Designing a minibinder against ribosome-binding factor A

The target was bacterial ribosome-binding factor A, a protein that helps the small ribosomal subunit mature.

Target sequence: MSQLRIEKVQELMKQEISQIILQELKDPRIGFVTVTKVEMTGDLREAKIFVSIMGKDEALKDTLQGLKSSLGFIRREIGKRIRLRFTPEISFALDDSLAYSSHIQELLIGLNRNDKTEE

Starting binder, 91 residues: DEEEKEEIELEIRSIFHDIFQRISIEGFNELKDEVEEEVKDELKGMSEEEREKFEREINKALIKIAKEFQKELYKEFKKIVDEFIKEILDQ

Predicted starting complex, target first:
Amino acid sequence: MSQLRIEKVQELMKQEISQIILQELKDPRIGFVTVTKVEMTGDLREAKIFVSIMGKDEALKDTLQGLKSSLGFIRREIGKRIRLRFTPEISFALDDSLAYSSHIQELLIGLNRNDKTEE
Amino acid sequence: DEEEKEEIELEIRSIFHDIFQRISIEGFNELKDEVEEEVKDELKGMSEEEREKFEREINKALIKIAKEFQKELYKEFKKIVDEFIKEILDQ
């Protein structure tokens, strides 16, 4: 399988899965989710869906649970929407690029609270 | 020619999808920053336990509002992009 074809399928998967999450999933546990990247094996049989999730603790946990519960539905929709020899198995992984920004803000807030103890 | 149209369409959709995602994330961050600034003085008057509970409820509301905004923005964005691609590639 050529690298260019793999990249095209990964981009198409990213767009279709984004639409499915935004418009087709009705699970109230799913919060604010961004699909940032799709990585597929060279045979296109497995797809890892990287997501960034806004919030932490309860919101993150709830969203991950809702997404995991929706894997079967998402895989079936992908099989309808993208013409592949085999519909890939999908899994979710966290992309921490947006979480990194939130983490920096939390560190800065923590430092300010410690400084306020002396005031 | 058909393969070229499909490749051009995918590239255009990829560009607009990235723009949609950037606007969604920046909009969430701006909303969060604005709400945090507006409630800052009220939080100072609370005990630590009251503050933590209040912040959790505000964050829940922010995520709910932002999710609905993201859904509606995507619908309008897709509509605009679909018409743009039709005008460019169906001529």

The site comprised a helical stretch of the target from Lys8 to Gln23, a loop bearing Gly31 and Phe32, the adjoining strand, and a loop around Met54. Two binder helices lay across it. All structures and outcomes here came from computation, not experiment. Each candidate was built on the working design, the best one so far, and compared with it.

1. The mutation p.Gln70Arg replaced a second-helix glutamine that rested on target Leu22 and Phe32 and hydrogen-bonded to the Val33 backbone. Predicted binding resembled that of the working design. Arginine reproduced these contacts, probably because it too has a long stem and a hydrogen-bonding tip. The mutation was not kept.

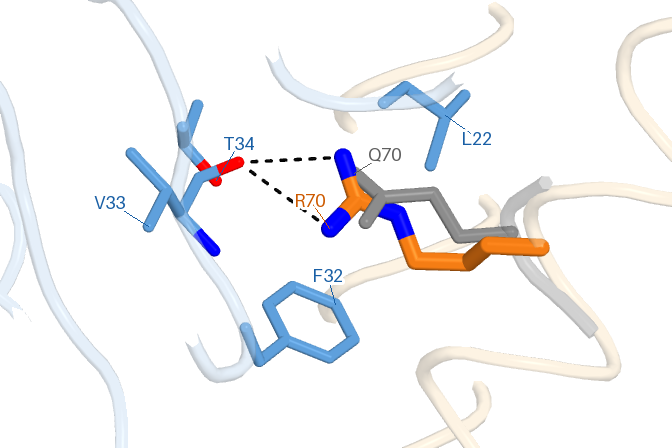
The p.Gln70Arg site near target Leu22, Phe32 and Val33, with the old side chain gray, the new one orange and target residues blue. These views use one predicted model apiece and draw its polar contacts as dashes; the text follows the consensus of the predictions, so the two can differ.

2. Binder Lys67, changed by p.Lys67Arg, lay against target Gly31 and hydrogen-bonded to the Ile30 backbone. In this variant, the modelled interaction was preserved. Arginine bonded to the backbone of target Ile21, Leu25, Ile30 and Gly31, yet the richer network brought no clear gain, and lysine stayed.

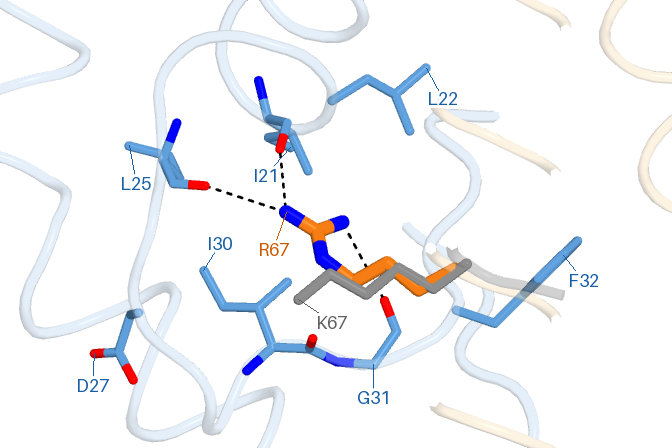
The p.Lys67Arg site with target Ile21, Leu25, Ile30 and Gly31.

3. The mutation p.Phe16Ala removed a first-helix ring that had no steady contact with the target. Carrying it, the binder formed a predicted interaction that matched the working design's. Alanine made no lasting contact either, suggesting that the position lay outside the interface. Phenylalanine remained.

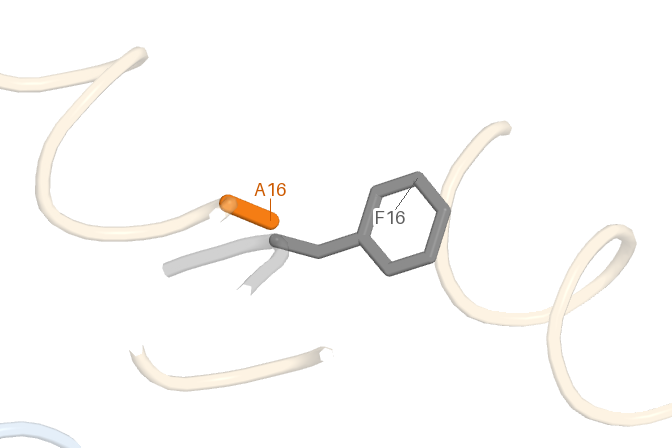
The p.Phe16Ala site, with no target residue near enough to draw.

4. In p.Lys32Gln, a binder lysine without a consistent target partner lost its charge. Computed binding resembled that of the working design. Glutamine only grazed target Leu107, while binder Ile25 lost contact with target Met54. Neither change seemed to matter much, and the candidate was set aside.

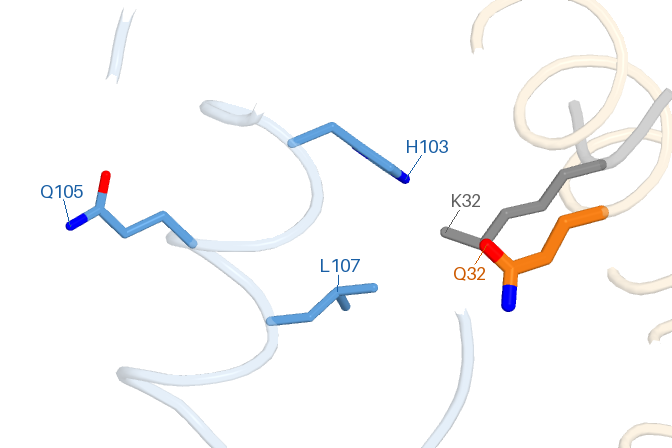
The p.Lys32Gln site with target His103, Gln105 and Leu107.

5. Binder Lys60, which just brushed target Glu58, became hydrophobic in p.Lys60Ile. The predicted interaction was preserved. Isoleucine found no steady partner, so the fleeting meeting of opposite charges had probably contributed little. The working design was unchanged.

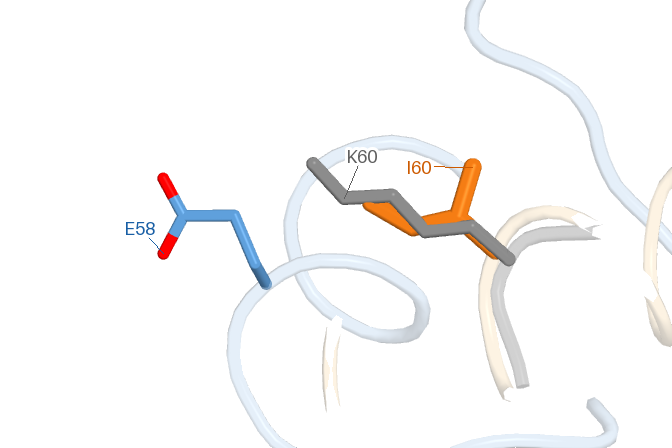
The p.Lys60Ile site with target Glu58.

6. The mutation p.Phe28Tyr added a hydroxyl to a first-helix ring that sat against target Phe32 and Met54. Carrying it, the binder was predicted to interact more strongly than the working design. Tyrosine kept the same partners, so the contacts did not explain the gain, though a hydroxyl may suit the edge of this hydrophobic patch. This candidate became the working design.

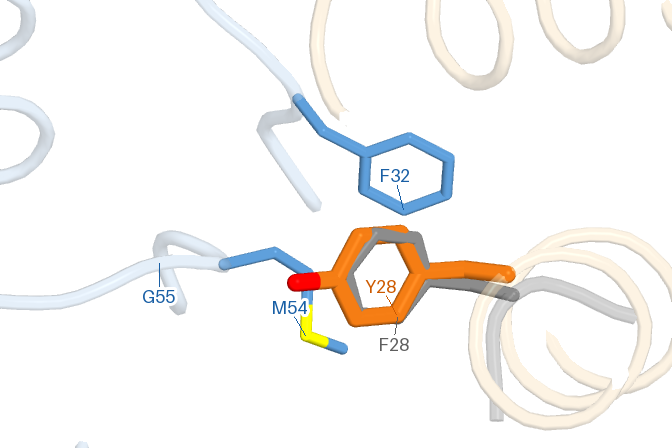
The p.Phe28Tyr site with target Phe32, Met54 and Gly55.

7. This candidate combined p.Leu10Tyr and p.Ser24Gln in the first helix. The leucine had packed against target Lys8, Glu11 and Leu12, and the serine had skimmed Phe32. Predicted binding trailed far behind that of the working design. Tyrosine no longer reached Leu12, and glutamine only grazed target Leu22, Phe32 and Thr34. Binder His17 gained target Lys14, but binder Phe20 and Lys71 lost their packing on Leu22, and binder Gln21 lost its bond to the target's Val35 backbone. Added bulk may have unsettled the fit, but neither mutation could be singled out. Both were dropped.

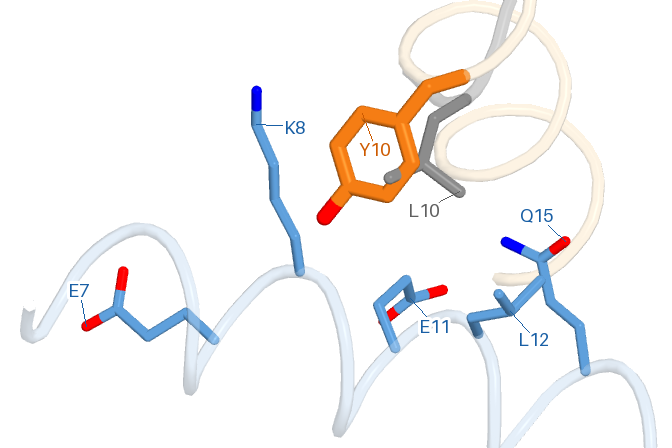
The p.Leu10Tyr site with target Lys8, Glu11 and Leu12.

8. Next, p.Leu10Phe was paired with p.Lys71Gln. The leucine had touched target Lys8, Glu11 and Leu12, while the lysine had lain on target Leu22 and bonded through its own backbone to Gln23. In this variant, the modelled interaction was strengthened. Phenylalanine retained leucine's partners, and glutamine added a hydrogen bond to the Leu22 backbone. Binder Ser14 also gained a bond to target Gln15. Broader nonpolar packing, the amide's bond, or both could have helped. The pair entered the working design.

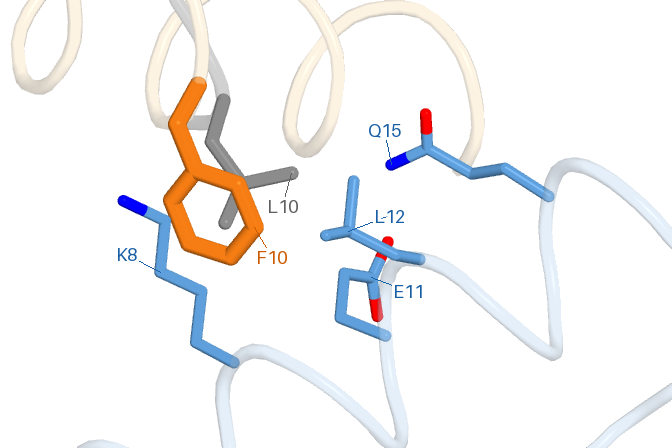
The p.Leu10Phe site with target Lys8, Glu11, Leu12 and Gln15.

9. The mutations p.Lys60Arg and p.Gln70Val changed a lysine with no steady contact and the glutamine that bridged target Leu22, Phe32 and the Val33 backbone. Carrying them, the binder formed a weaker predicted interaction than the working design. Arginine found no partner, and valine kept the packing but could not supply the hydrogen bond. Binder His17 also lost its bond to target Ser18, and binder Phe20 and Lys67 lost packing on target Leu22 and Ile30, respectively. Since position 60 had tolerated isoleucine, valine was the likelier cause, although it was not tested alone. Neither was kept.

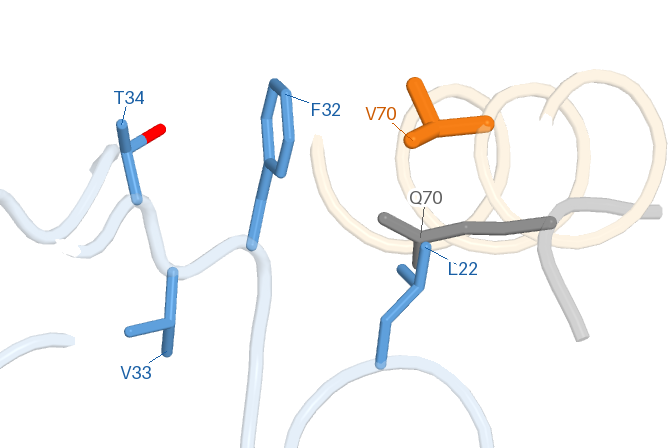
The p.Gln70Val site with target Leu22, Phe32 and Val33.

10. The mutation p.Ile63Ala shortened a second-helix side chain that rested on target Gly31. Computed binding trailed that of the working design. Alanine made no steady contact. Glycine has no side chain to offer, so the binder probably had to supply the bulk to close this gap. Isoleucine stayed.

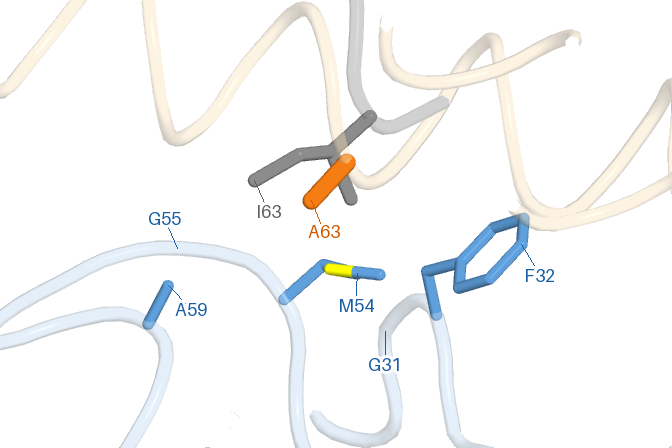
The p.Ile63Ala site with target Gly31, Phe32 and Met54.

11. Here p.Lys60Arg accompanied p.Ile63Val, altering the unengaged lysine and the isoleucine on target Gly31. The predicted interaction was preserved. Valine still reached Gly31, and arginine formed a salt bridge with target Glu58. Binder Tyr28 bonded to the target's Gly55 backbone and binder Asn59 met Gly55 and Lys56, while binder Phe10 lost target Leu12. Valine appeared large enough in this setting, but without a net gain the pair was not adopted.

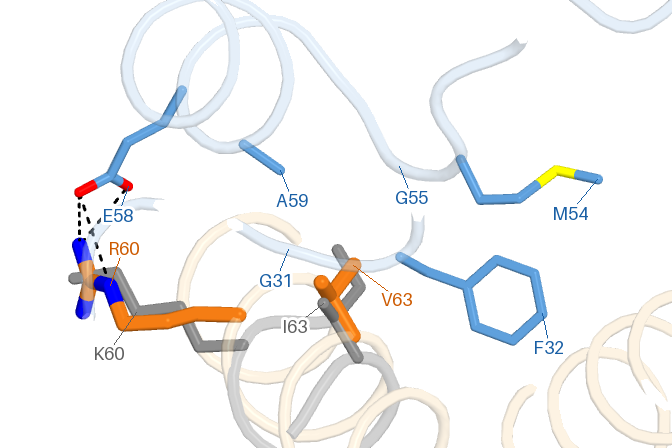
The p.Ile63Val and p.Lys60Arg sites with target Gly31, Gly55 and Glu58.

12. This candidate joined p.Ser14Gly with p.Ser24Met. Binder Ser14 had touched target Glu11 and hydrogen-bonded to Gln15, whereas binder Ser24 had only skimmed target Phe32. The modelled interaction was much weaker than the working design's. Glycine lost the bond and hardly met either partner. Methionine packed against Phe32, but binder Phe20 lost target Leu22. Glycine may have loosened the helix, or methionine may have crowded the interface, as both large predicted losses so far involved enlarging position 24. The pair was discarded.

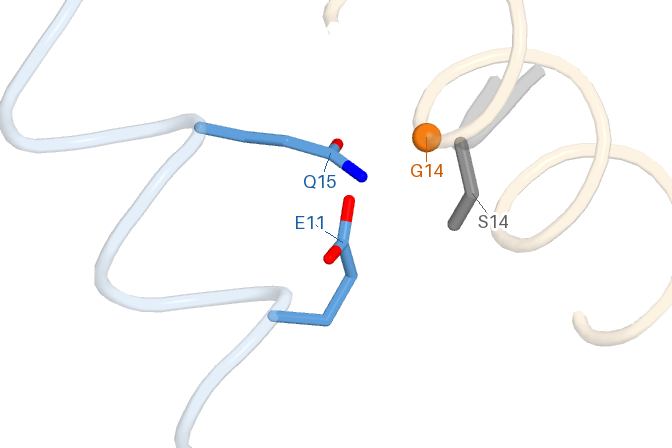
The p.Ser14Gly site with target Glu11 and Gln15.

13. The mutation p.Gln71Phe replaced the binder glutamine that packed on target Leu22 and hydrogen-bonded to its backbone and to Gln23. Predicted binding trailed that of the working design. The ring lay against Leu22 and Gln23 without the hydrogen bonds, and binder Lys75 lost Gln23. The end of this target helix seemed to favor a polar partner, and glutamine was retained.

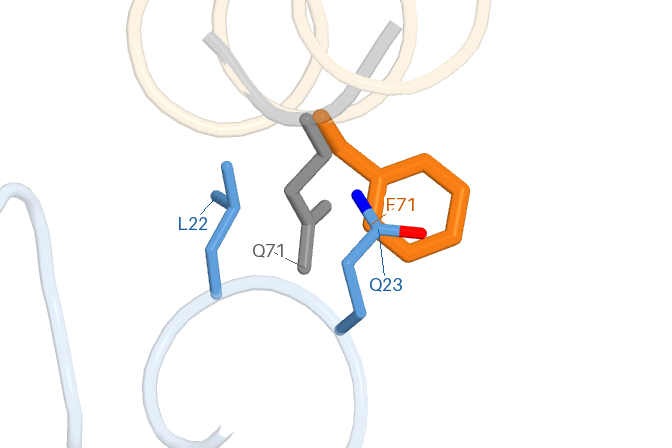
The p.Gln71Phe site with target Leu22 and Gln23.

14. In the next candidate, p.Tyr28Met replaced the ring on target Phe32 and Met54, and p.Lys60Arg replaced the lysine without a steady partner. The computed interaction was weakened, and the binder shifted on the target. Methionine kept tyrosine's partners, arginine remained unengaged, and binder Ile63 gained target Met54 as binder Ile25 lost it. A flexible chain may have anchored the helix less well than a ring, although the mutations were not separated. Neither was carried forward.

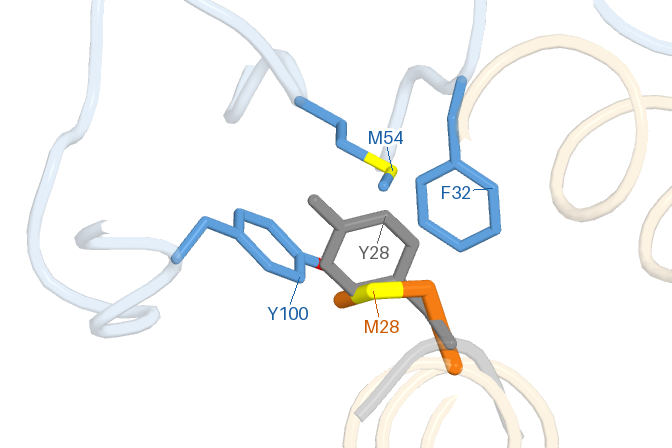
The p.Tyr28Met site with target Phe32, Met54 and Tyr100, the old binder laid onto the new pose.

15. The mutations p.Ser14Asn and p.Ile63Phe enlarged the serine that met target Glu11 and Gln15 and the isoleucine on target Gly31. Carrying them, the binder formed a weaker predicted interaction than the working design. Asparagine kept the Gln15 bond but lost Glu11, while phenylalanine reached Gly31 and target Ala59. Binder Ser24 gained packing on target Phe32, and binder Tyr28 bonded to the target's Gly55 backbone. These mostly added contacts did not account for the decline, and either larger residue might have fitted poorly. Both were rejected.

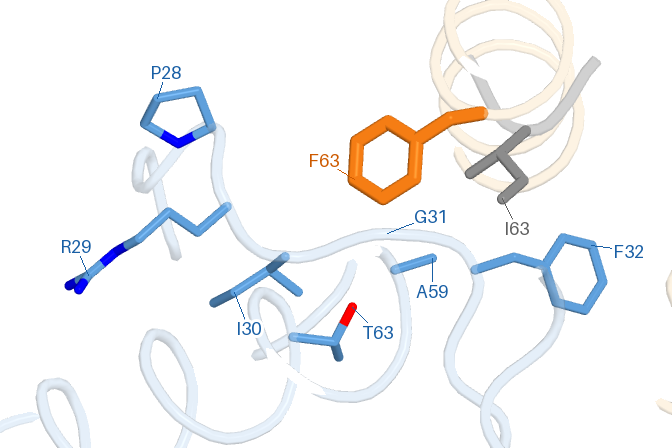
The p.Ile63Phe site with target Gly31, Phe32 and Ala59.

16. The mutation p.Glu7Asp shortened the binder acid that formed a salt bridge with target Lys8. Predicted binding resembled that of the working design. Aspartate scarcely reached the lysine, suggesting that this peripheral bridge added little. Glutamate stayed.

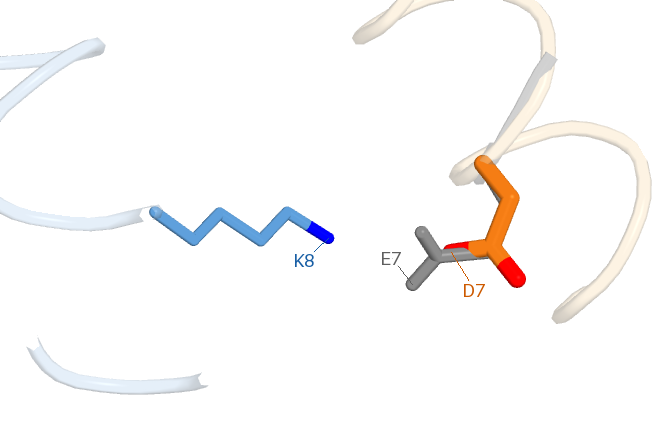
The p.Glu7Asp site with target Lys8.

The best design overall was candidate 8, carrying p.Phe28Tyr, p.Leu10Phe and p.Lys71Gln. It was predicted to bind far better than the starting binder, with a confidently modelled interface.

Final sequence: DEEEKEEIEFEIRSIFHDIFQRISIEGYNELKDEVEEEVKDELKGMSEEEREKFEREINKALIKIAKEFQQELYKEFKKIVDEFIKEILDQ

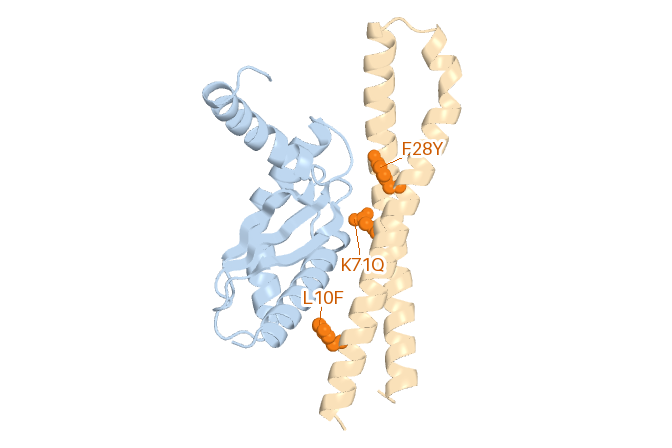
The final complex, with the target pale blue, the binder pale orange and side chains that differ from the start as orange spheres.

For this target, the predictions favored an aromatic residue, best tyrosine, at binder position 28 against target Phe32 and Met54, and a branched hydrophobic residue at 63 over target Gly31. They favored hydrogen-bond donors facing the target's backbone: lysine or arginine at 67, glutamine or arginine at 70, and glutamine at 71, whose benefit was seen together with phenylalanine at 10. Binder His17, Phe20, Gln21, Ile25, Ala66, Tyr74 and Lys75 also lined the interface but were never varied, while single changes at 7, 16, 32 and 60 mattered little.

The predictions argued against alanine at 63 and phenylalanine at 71. Less certainly, because the evidence came from paired mutations, they favored keeping serine at 14 and 24 and avoiding tyrosine at 10, methionine at 28, phenylalanine at 63 and valine at 70.